Engineer: The target is 4-methylmuconolactone methylisomerase, MmlI, from Cupriavidus: MIRMLYLLVKPEGMSDDTFRAECLRHDEMSRGVPGLHKYEVRLVAEQPTDTHVPFFDIGHVDAIGECWFENEAAYESYLASDIRKEWFEHGKTFIGQLKPFRTAPVSGDDNVAG

The starting binder is this nanobody: EVQLLESGGGLVQPGGSLRLSCAASGRTSTILNMAWFRQAPGKERELVSEIWGNGYIDYADSVKGRFTISRDNSKNTLYLQMNSLKPEDTAVYYCNARTFYDGKFTDYWGQGTLVTVSS

Predicted structure:
Amino acid sequence: MIRMLYLLVKPEGMSDDTFRAECLRHDEMSRGVPGLHKYEVRLVAEQPTDTHVPFFDIGHVDAIGECWFENEAAYESYLASDIRKEWFEHGKTFIGQLKPFRTAPVSGDDNVAG
Amino acid sequence: EVQLLESGGGLVQPGGSLRLSCAASGRTSTILNMAWFRQAPGKERELVSEIWGNGYIDYADSVKGRFTISRDNSKNTLYLQMNSLKPEDTAVYYCNARTFYDGKFTDYWGQGTLVTVSS
Repeated sequence: MIRMLYLLVKPEGMSDDTFRAECLRHDEMSRGVPGLHKYEVRLVAEQPTDTHVPFFDIGHVDAIGECWFENEAAYESYLASDIRKEWFEHGKTFIGQLKPFRTAPVSGDDNVAG
Repeated sequence: EVQLLESGGGLVQPGGSLRLSCAASGRTSTILNMAWFRQAPGKERELVSEIWGNGYIDYADSVKGRFTISRDNSKNTLYLQMNSLKPEDTAVYYCNARTFYDGKFTDYWGQGTLVTVSS
């Protein structure tokens, strides 16, 4: 599957309670988005700094999101959907900063399940 | 701006089958999910089954294995195949569509179709 990972920072001035509520709304909406196989969002509970290798400081992060797409055709359907556009408009109301990553498996490639 | 029209209700004997249909029209591209609800006399309306735009489907425990929800996207029509019907399935069945548009969640409802299961 194609897997996109996102680091999320809430807008300046937004309360933690409001951010959590909007994450839940975003998650509920995600099931309506064609081509989006799965969406998951997790709140960052802590950012540890005591690491066995040199620490890499990425700054504050409020949540981590992930999108799964079965294949490139599903991803293209997702990009074209009207519901995805509305889902992104909702995202703009509670996501102040976003850092996306398209990931790949350590062994093999993104599967071509069909 | 979504209109829903149910059909397919009627009188059926216990153990029988019915197929409900719900035709959706209007701004259907903003629909997140569609669902069947039912309301028996003197009871609160309850969710029977739902289907989401990504293909997720859920059933109330009381109908699981007997009812099947499906959607024909080419006709914007929701279906509920009801098998092994019981007297306790007697209710008015409502089609629901939940939309998200212009920052708002909106629920649209059909008029309902009566299902009576009686000998």

Where do they meet?

Analyst: Mostly on the target's helices, at R25 to G32 and at D82, I83, E86 and H90, beside a loop. Numbering is sequential along each chain, with no antibody scheme. Every structure and outcome here is computed, and none has been confirmed by experiment.

In the binder's CDR1, S29 hydrogen-bonds to target D82, and L32 rests against target G32 and I83. In CDR2, W52, G53 and N54 gather around target R31. In CDR3, R98 forms a salt bridge with target E28, the backbone of D102 bonds to target E86, and F100 and F105 share target M29.

Engineer: Each trial mutates the best design so far, the incumbent. What does F to Y at position 100 do?

Analyst: It is predicted to stabilize the complex, and Y100 is carried forward. Both rings lie against target M29, E86 and H90, so the contacts don't explain the gain. Tyrosine's hydroxyl may suit a patch where a greasy methionine adjoins polar side chains.

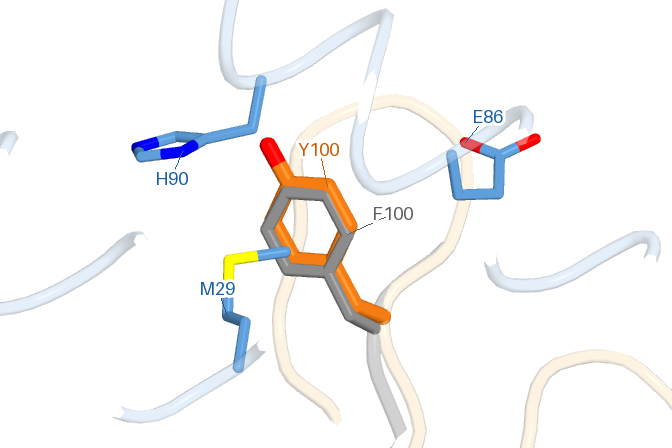
F to Y at binder position 100 beside target M29, E86 and H90, with the old side chain gray, the new one orange and the target's residues blue. The close-ups each come from a single predicted structure, whose polar contacts are dashed; a bond that most other predictions lack is treated as absent in the text.

Engineer: And N to P at position 54, in CDR2?

Analyst: The modelled interface deteriorates sharply. N54 leans on target R31 and shares a backbone-to-backbone hydrogen bond with it, whereas the proline variant cannot be placed with confidence. Proline lacks an amide hydrogen and restricts the backbone, either of which could upset that pairing.

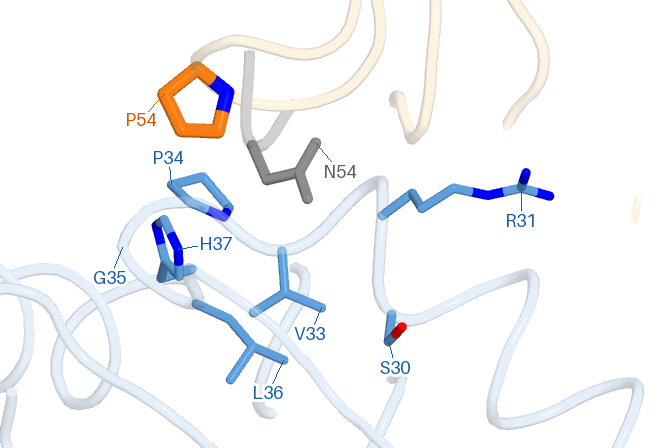
N to P at binder position 54, laid onto the earlier design's pose, near target R31 and L36.

Engineer: What about L to F at position 32, in CDR1?

Analyst: That variant is far less likely to bind, by the model. In the incumbent, L32 nestles against target M29, G32 and I83, and with phenylalanine no reliable arrangement emerges. The target's glycine leaves room for a close approach, but perhaps too little for a rigid ring.

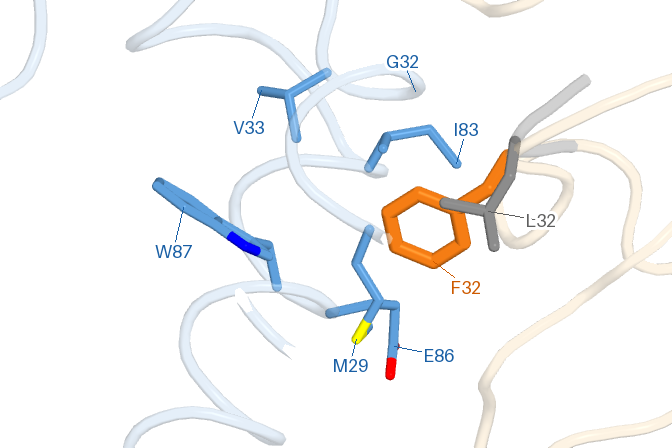
L to F at binder position 32, with target residues including M29, G32 and I83.

Engineer: How does L to I at position 32 fare?

Analyst: It is predicted to impair binding severely. Leucine's fit against target M29, G32 and I83 gives way to an uncertain placement. Isoleucine is just as large and similarly hydrophobic but branches nearer the backbone, which suggests that shape matters here.

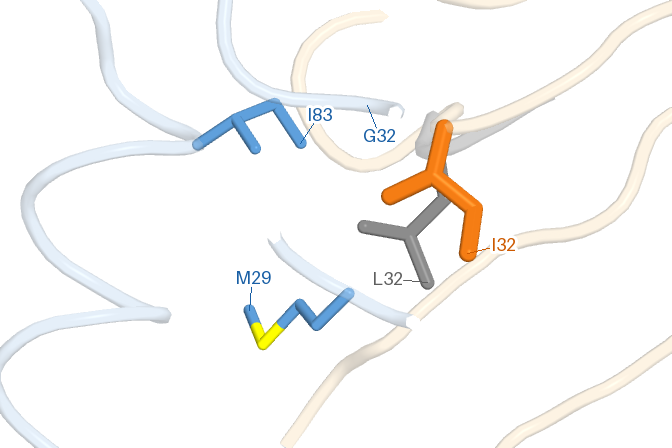
L to I at binder position 32, beside target M29, G32 and I83.

Engineer: And L to G at position 32?

Analyst: It is predicted to destabilize the complex greatly, so L32 stays. The model finds no convincing way to dock this variant. Glycine has no side chain to cover target M29 and I83, and may loosen the loop too. Taken together, these mutations suggest a hydrophobic spot that needs filling with leucine's particular shape.

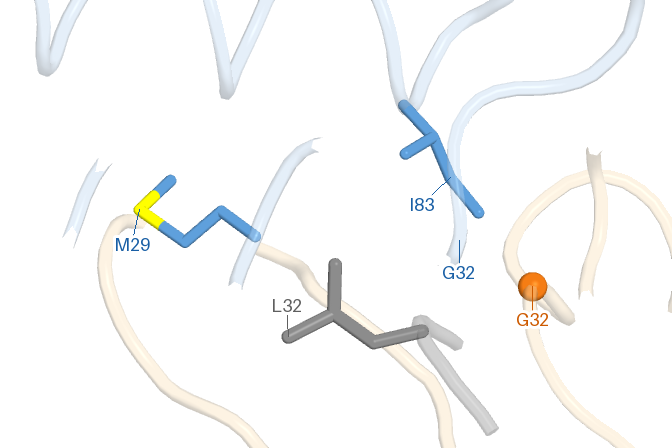
L to G at binder position 32, shown with target M29, G32 and I83.

Engineer: In CDR3, what comes of Y to M at position 100?

Analyst: The modelled interface deteriorates badly. Tyrosine spans target M29, E86 and H90, while the methionine variant has no dependable pose. A flexible hydrophobic chain is probably a poor substitute for a flat ring across those residues.

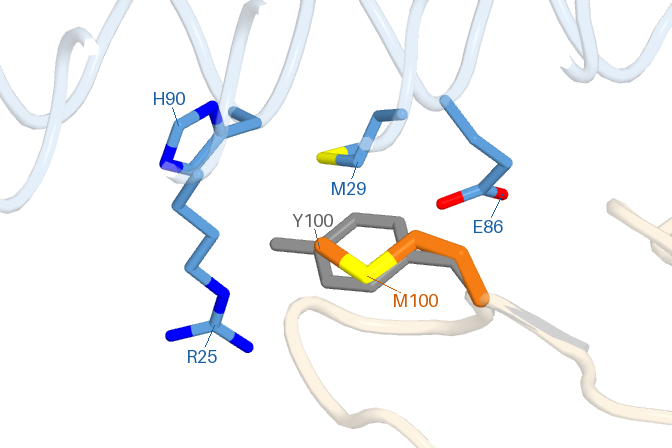
Y to M at binder position 100, among target R25, M29, E86 and H90.

Engineer: What about Y to R at position 100?

Analyst: By the model, it is much less likely to bind. Arginine could in principle pair with target E86, but no credible complex appears. Losing the ring and putting a charge against target M29 may cost more than such a pairing could repay.

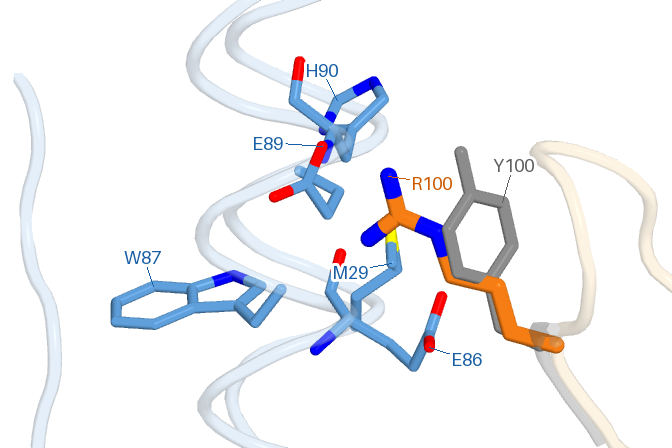
Y to R at binder position 100, laid onto the earlier design's pose, near target M29, E86 and H90.

Engineer: What does D to S at position 102 do?

Analyst: Predicted binding is essentially unchanged, and the incumbent keeps D102. Aspartate and serine both hydrogen-bond to target E86 through their backbone, which plausibly explains why the side chain matters little in this exchange. Removing a negative charge near that glutamate brings no evident benefit.

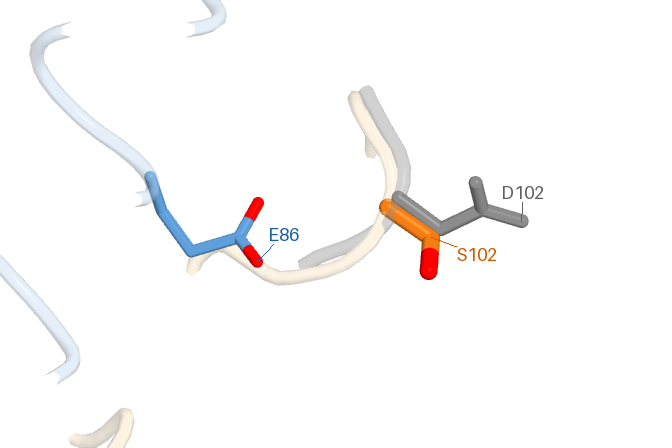
D to S at binder position 102, beside target E86.

Engineer: And Y to W at position 100?

Analyst: It is predicted to destabilize the complex severely. The tyrosine's packing against target M29, E86 and H90 is replaced by a pose too uncertain to read. Being aromatic is apparently not enough, and tryptophan's double ring may be too bulky for the space.

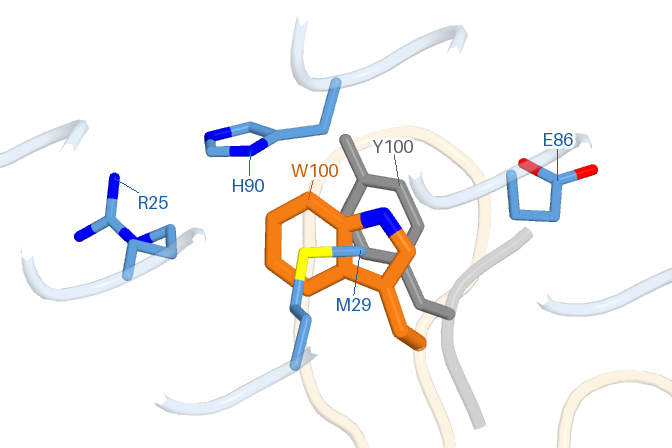
Y to W at binder position 100, with target R25, M29, E86 and H90.

Engineer: How about R to Y at position 98, also in CDR3?

Analyst: The mutation is predicted to impair binding, and R98 remains. Arginine's salt bridge with target E28 becomes a hydrogen bond from tyrosine, giving up the charge attraction. Binder S29 also loses its hydrogen bond to target D82, so the cost may be spread across the interface.

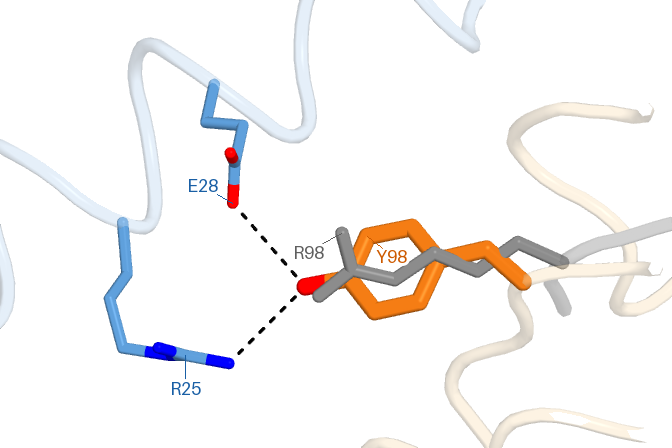
R to Y at binder position 98, near target R25 and E28.

Engineer: In CDR1, what happens with S to I at position 29?

Analyst: The modelled interface deteriorates drastically. Serine sits against target D82 and hydrogen-bonds to it, but the isoleucine variant has no trustworthy placement. A bulky hydrocarbon cannot supply that bond and would probably make a poor neighbor for the carboxylate.

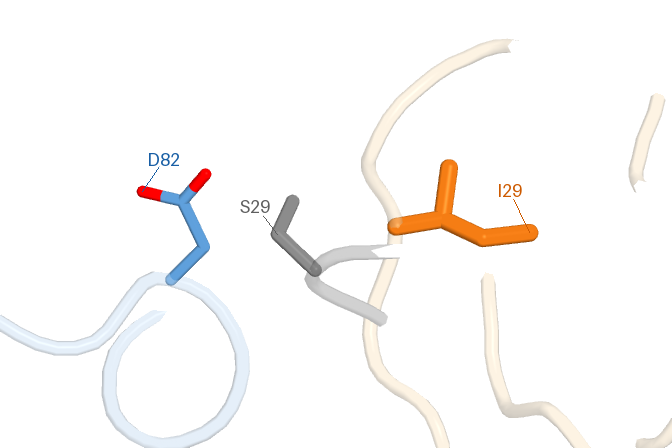
S to I at binder position 29, laid onto the earlier design's pose, beside target D82.

Engineer: And T to V at position 30?

Analyst: This variant is more likely to bind, by the model, and becomes the incumbent, with V30 joining Y100. Threonine only grazes target I83, and valine brushes D82, I83 and E86. Swapping a hydroxyl for a methyl may suit the edge of the hydrophobic patch, though such light contacts hardly establish a cause.

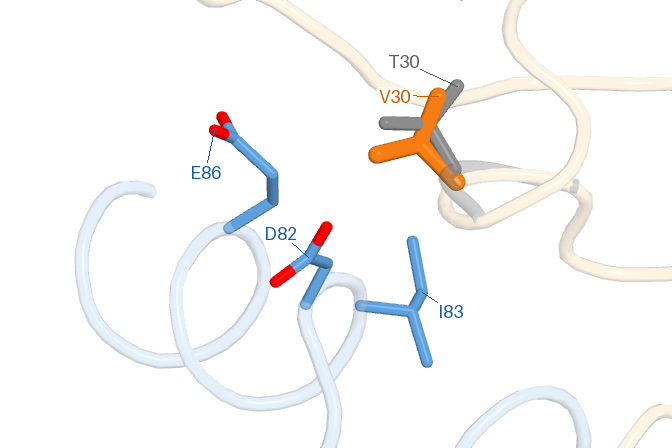
T to V at binder position 30, near target D82, I83 and E86.

Engineer: What about S to K at position 29?

Analyst: It is predicted to destabilize the complex, so S29 is retained. Lysine still touches target D82, but serine's hydrogen bond is gone and no salt bridge replaces it. Considering isoleucine too, the position seems to favor a short, well-placed donor, and opposite charge alone does not compensate.

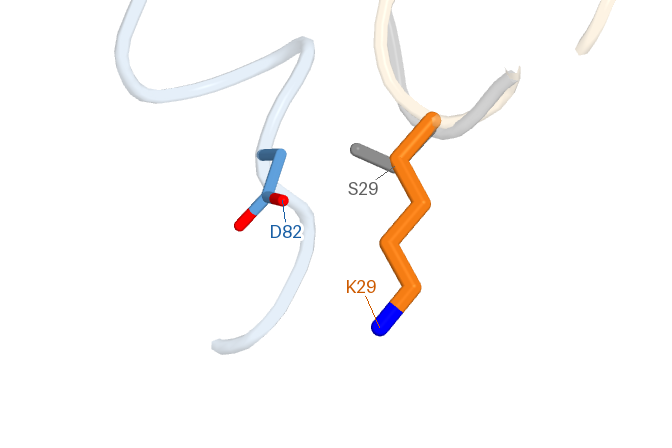
S to K at binder position 29, next to target D82.

Engineer: What does Y to F at position 100 do with V30 present?

Analyst: The modelled interface deteriorates, and Y100 stays. Phenylalanine still meets target M29, E86 and H90, but elsewhere binder L32 loses target M29, W52 loses target E28, and R98 loses its salt bridge to E28. This agrees with the first trial and suggests the hydroxyl subtly influences how the whole binder sits.

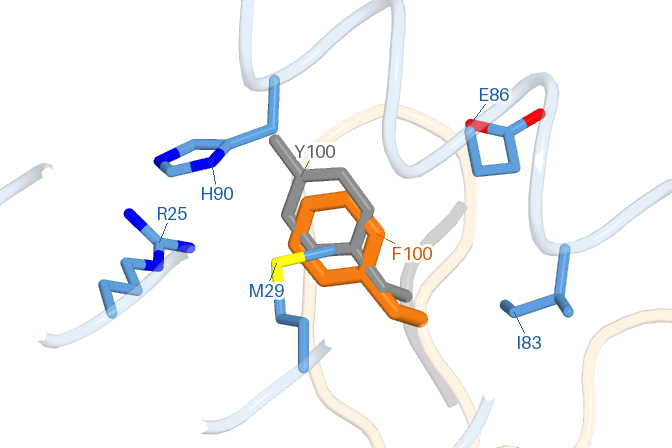
Y to F at binder position 100, with target residues including M29, E86 and H90.

Engineer: In CDR2, how does G to N at position 53 fare?

Analyst: It is predicted to impair binding heavily. G53 makes a backbone-to-backbone hydrogen bond with target R31, and with asparagine the model cannot settle on a pose. An added side chain may crowd this close approach or alter a turn that relies on glycine's flexibility.

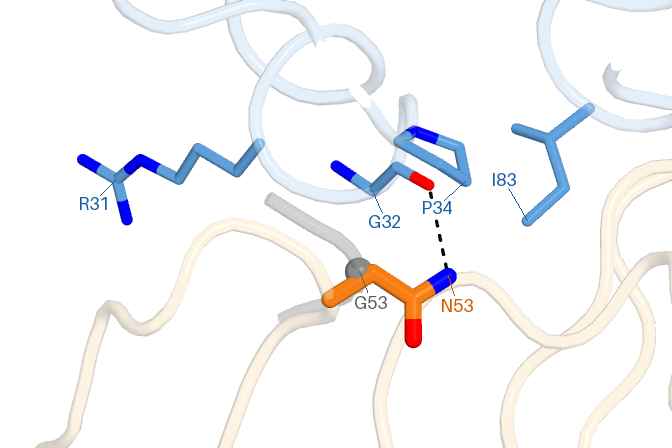
G to N at binder position 53, near target R31, G32, P34 and I83.

Engineer: And F to E at position 105, in CDR3?

Analyst: It is predicted to improve binding, and E105 enters the incumbent. Phenylalanine lies against target R25 and M29, while glutamate gives up that packing and forms a salt bridge with R25. Matching the arginine's charge seems worth more here, perhaps because binder L32 and Y100 already cover M29.

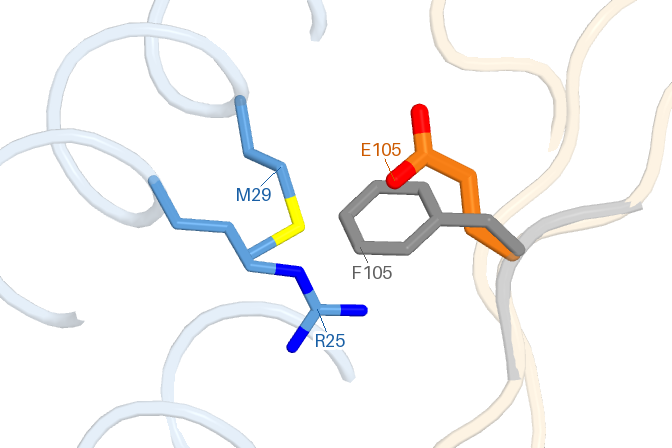
F to E at binder position 105, beside target R25 and M29.

Engineer: What about N to F at position 54?

Analyst: The model makes it far less likely to bind, so N54 is kept. In the incumbent, asparagine contacts target R31, pairs with its backbone and also hydrogen-bonds to the backbone of target L36. The phenylalanine variant yields no reliable pose. As with proline, losing a compact polar residue beside the target's backbone is a plausible cause.

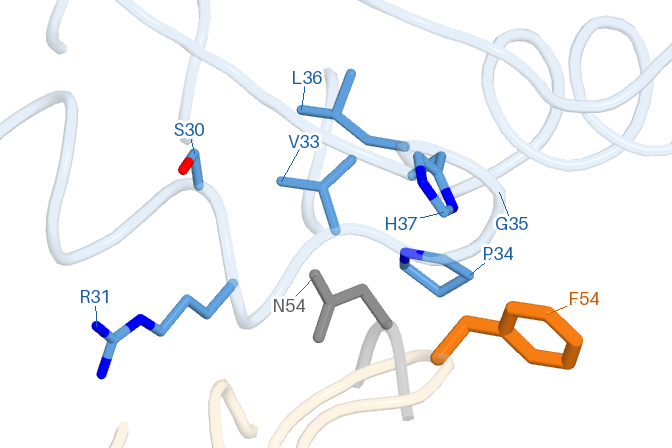
N to F at binder position 54, laid onto the earlier design's pose, near target R31 and L36.

Engineer: Which design comes out best overall?

Analyst: The one combining T to V at position 30, F to Y at position 100 and F to E at position 105. It is predicted to bind far better than the start, although confidence in its interface is only moderate. Its sequence is: EVQLLESGGGLVQPGGSLRLSCAASGRTSVILNMAWFRQAPGKERELVSEIWGNGYIDYADSVKGRFTISRDNSKNTLYLQMNSLKPEDTAVYYCNARTYYDGKETDYWGQGTLVTVSS

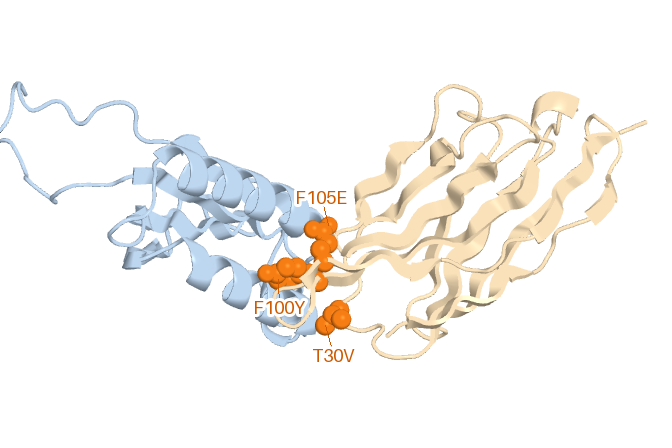
The whole final complex, with the target pale blue, the binder pale orange and the side chains that differ from the start as orange spheres.

Engineer: So what does this target want from a binder?

Analyst: The predictions favor a closely fitted center, with binder L32 against target M29, G32 and I83, and Y100 across target M29, E86 and H90. They favor G53 and N54 pairing with the backbone of target R31, while binder W52 and Y56 rest against that arginine.

Around this center, they favor a small donor at binder position 29 for target D82, valine at 30 alongside it, and glutamate at 105 for target R25. Binder Y101 and the backbone at 102 meet target E86, with aspartate or serine serving about equally at 102. Arginine is preferred over tyrosine at 98, although its salt bridge to target E28 is absent from the final model.

They argue against resizing or reshaping binder L32, replacing Y100 with a flexible chain or a larger ring, adding bulk at 29 or 53, and putting proline or phenylalanine at 54.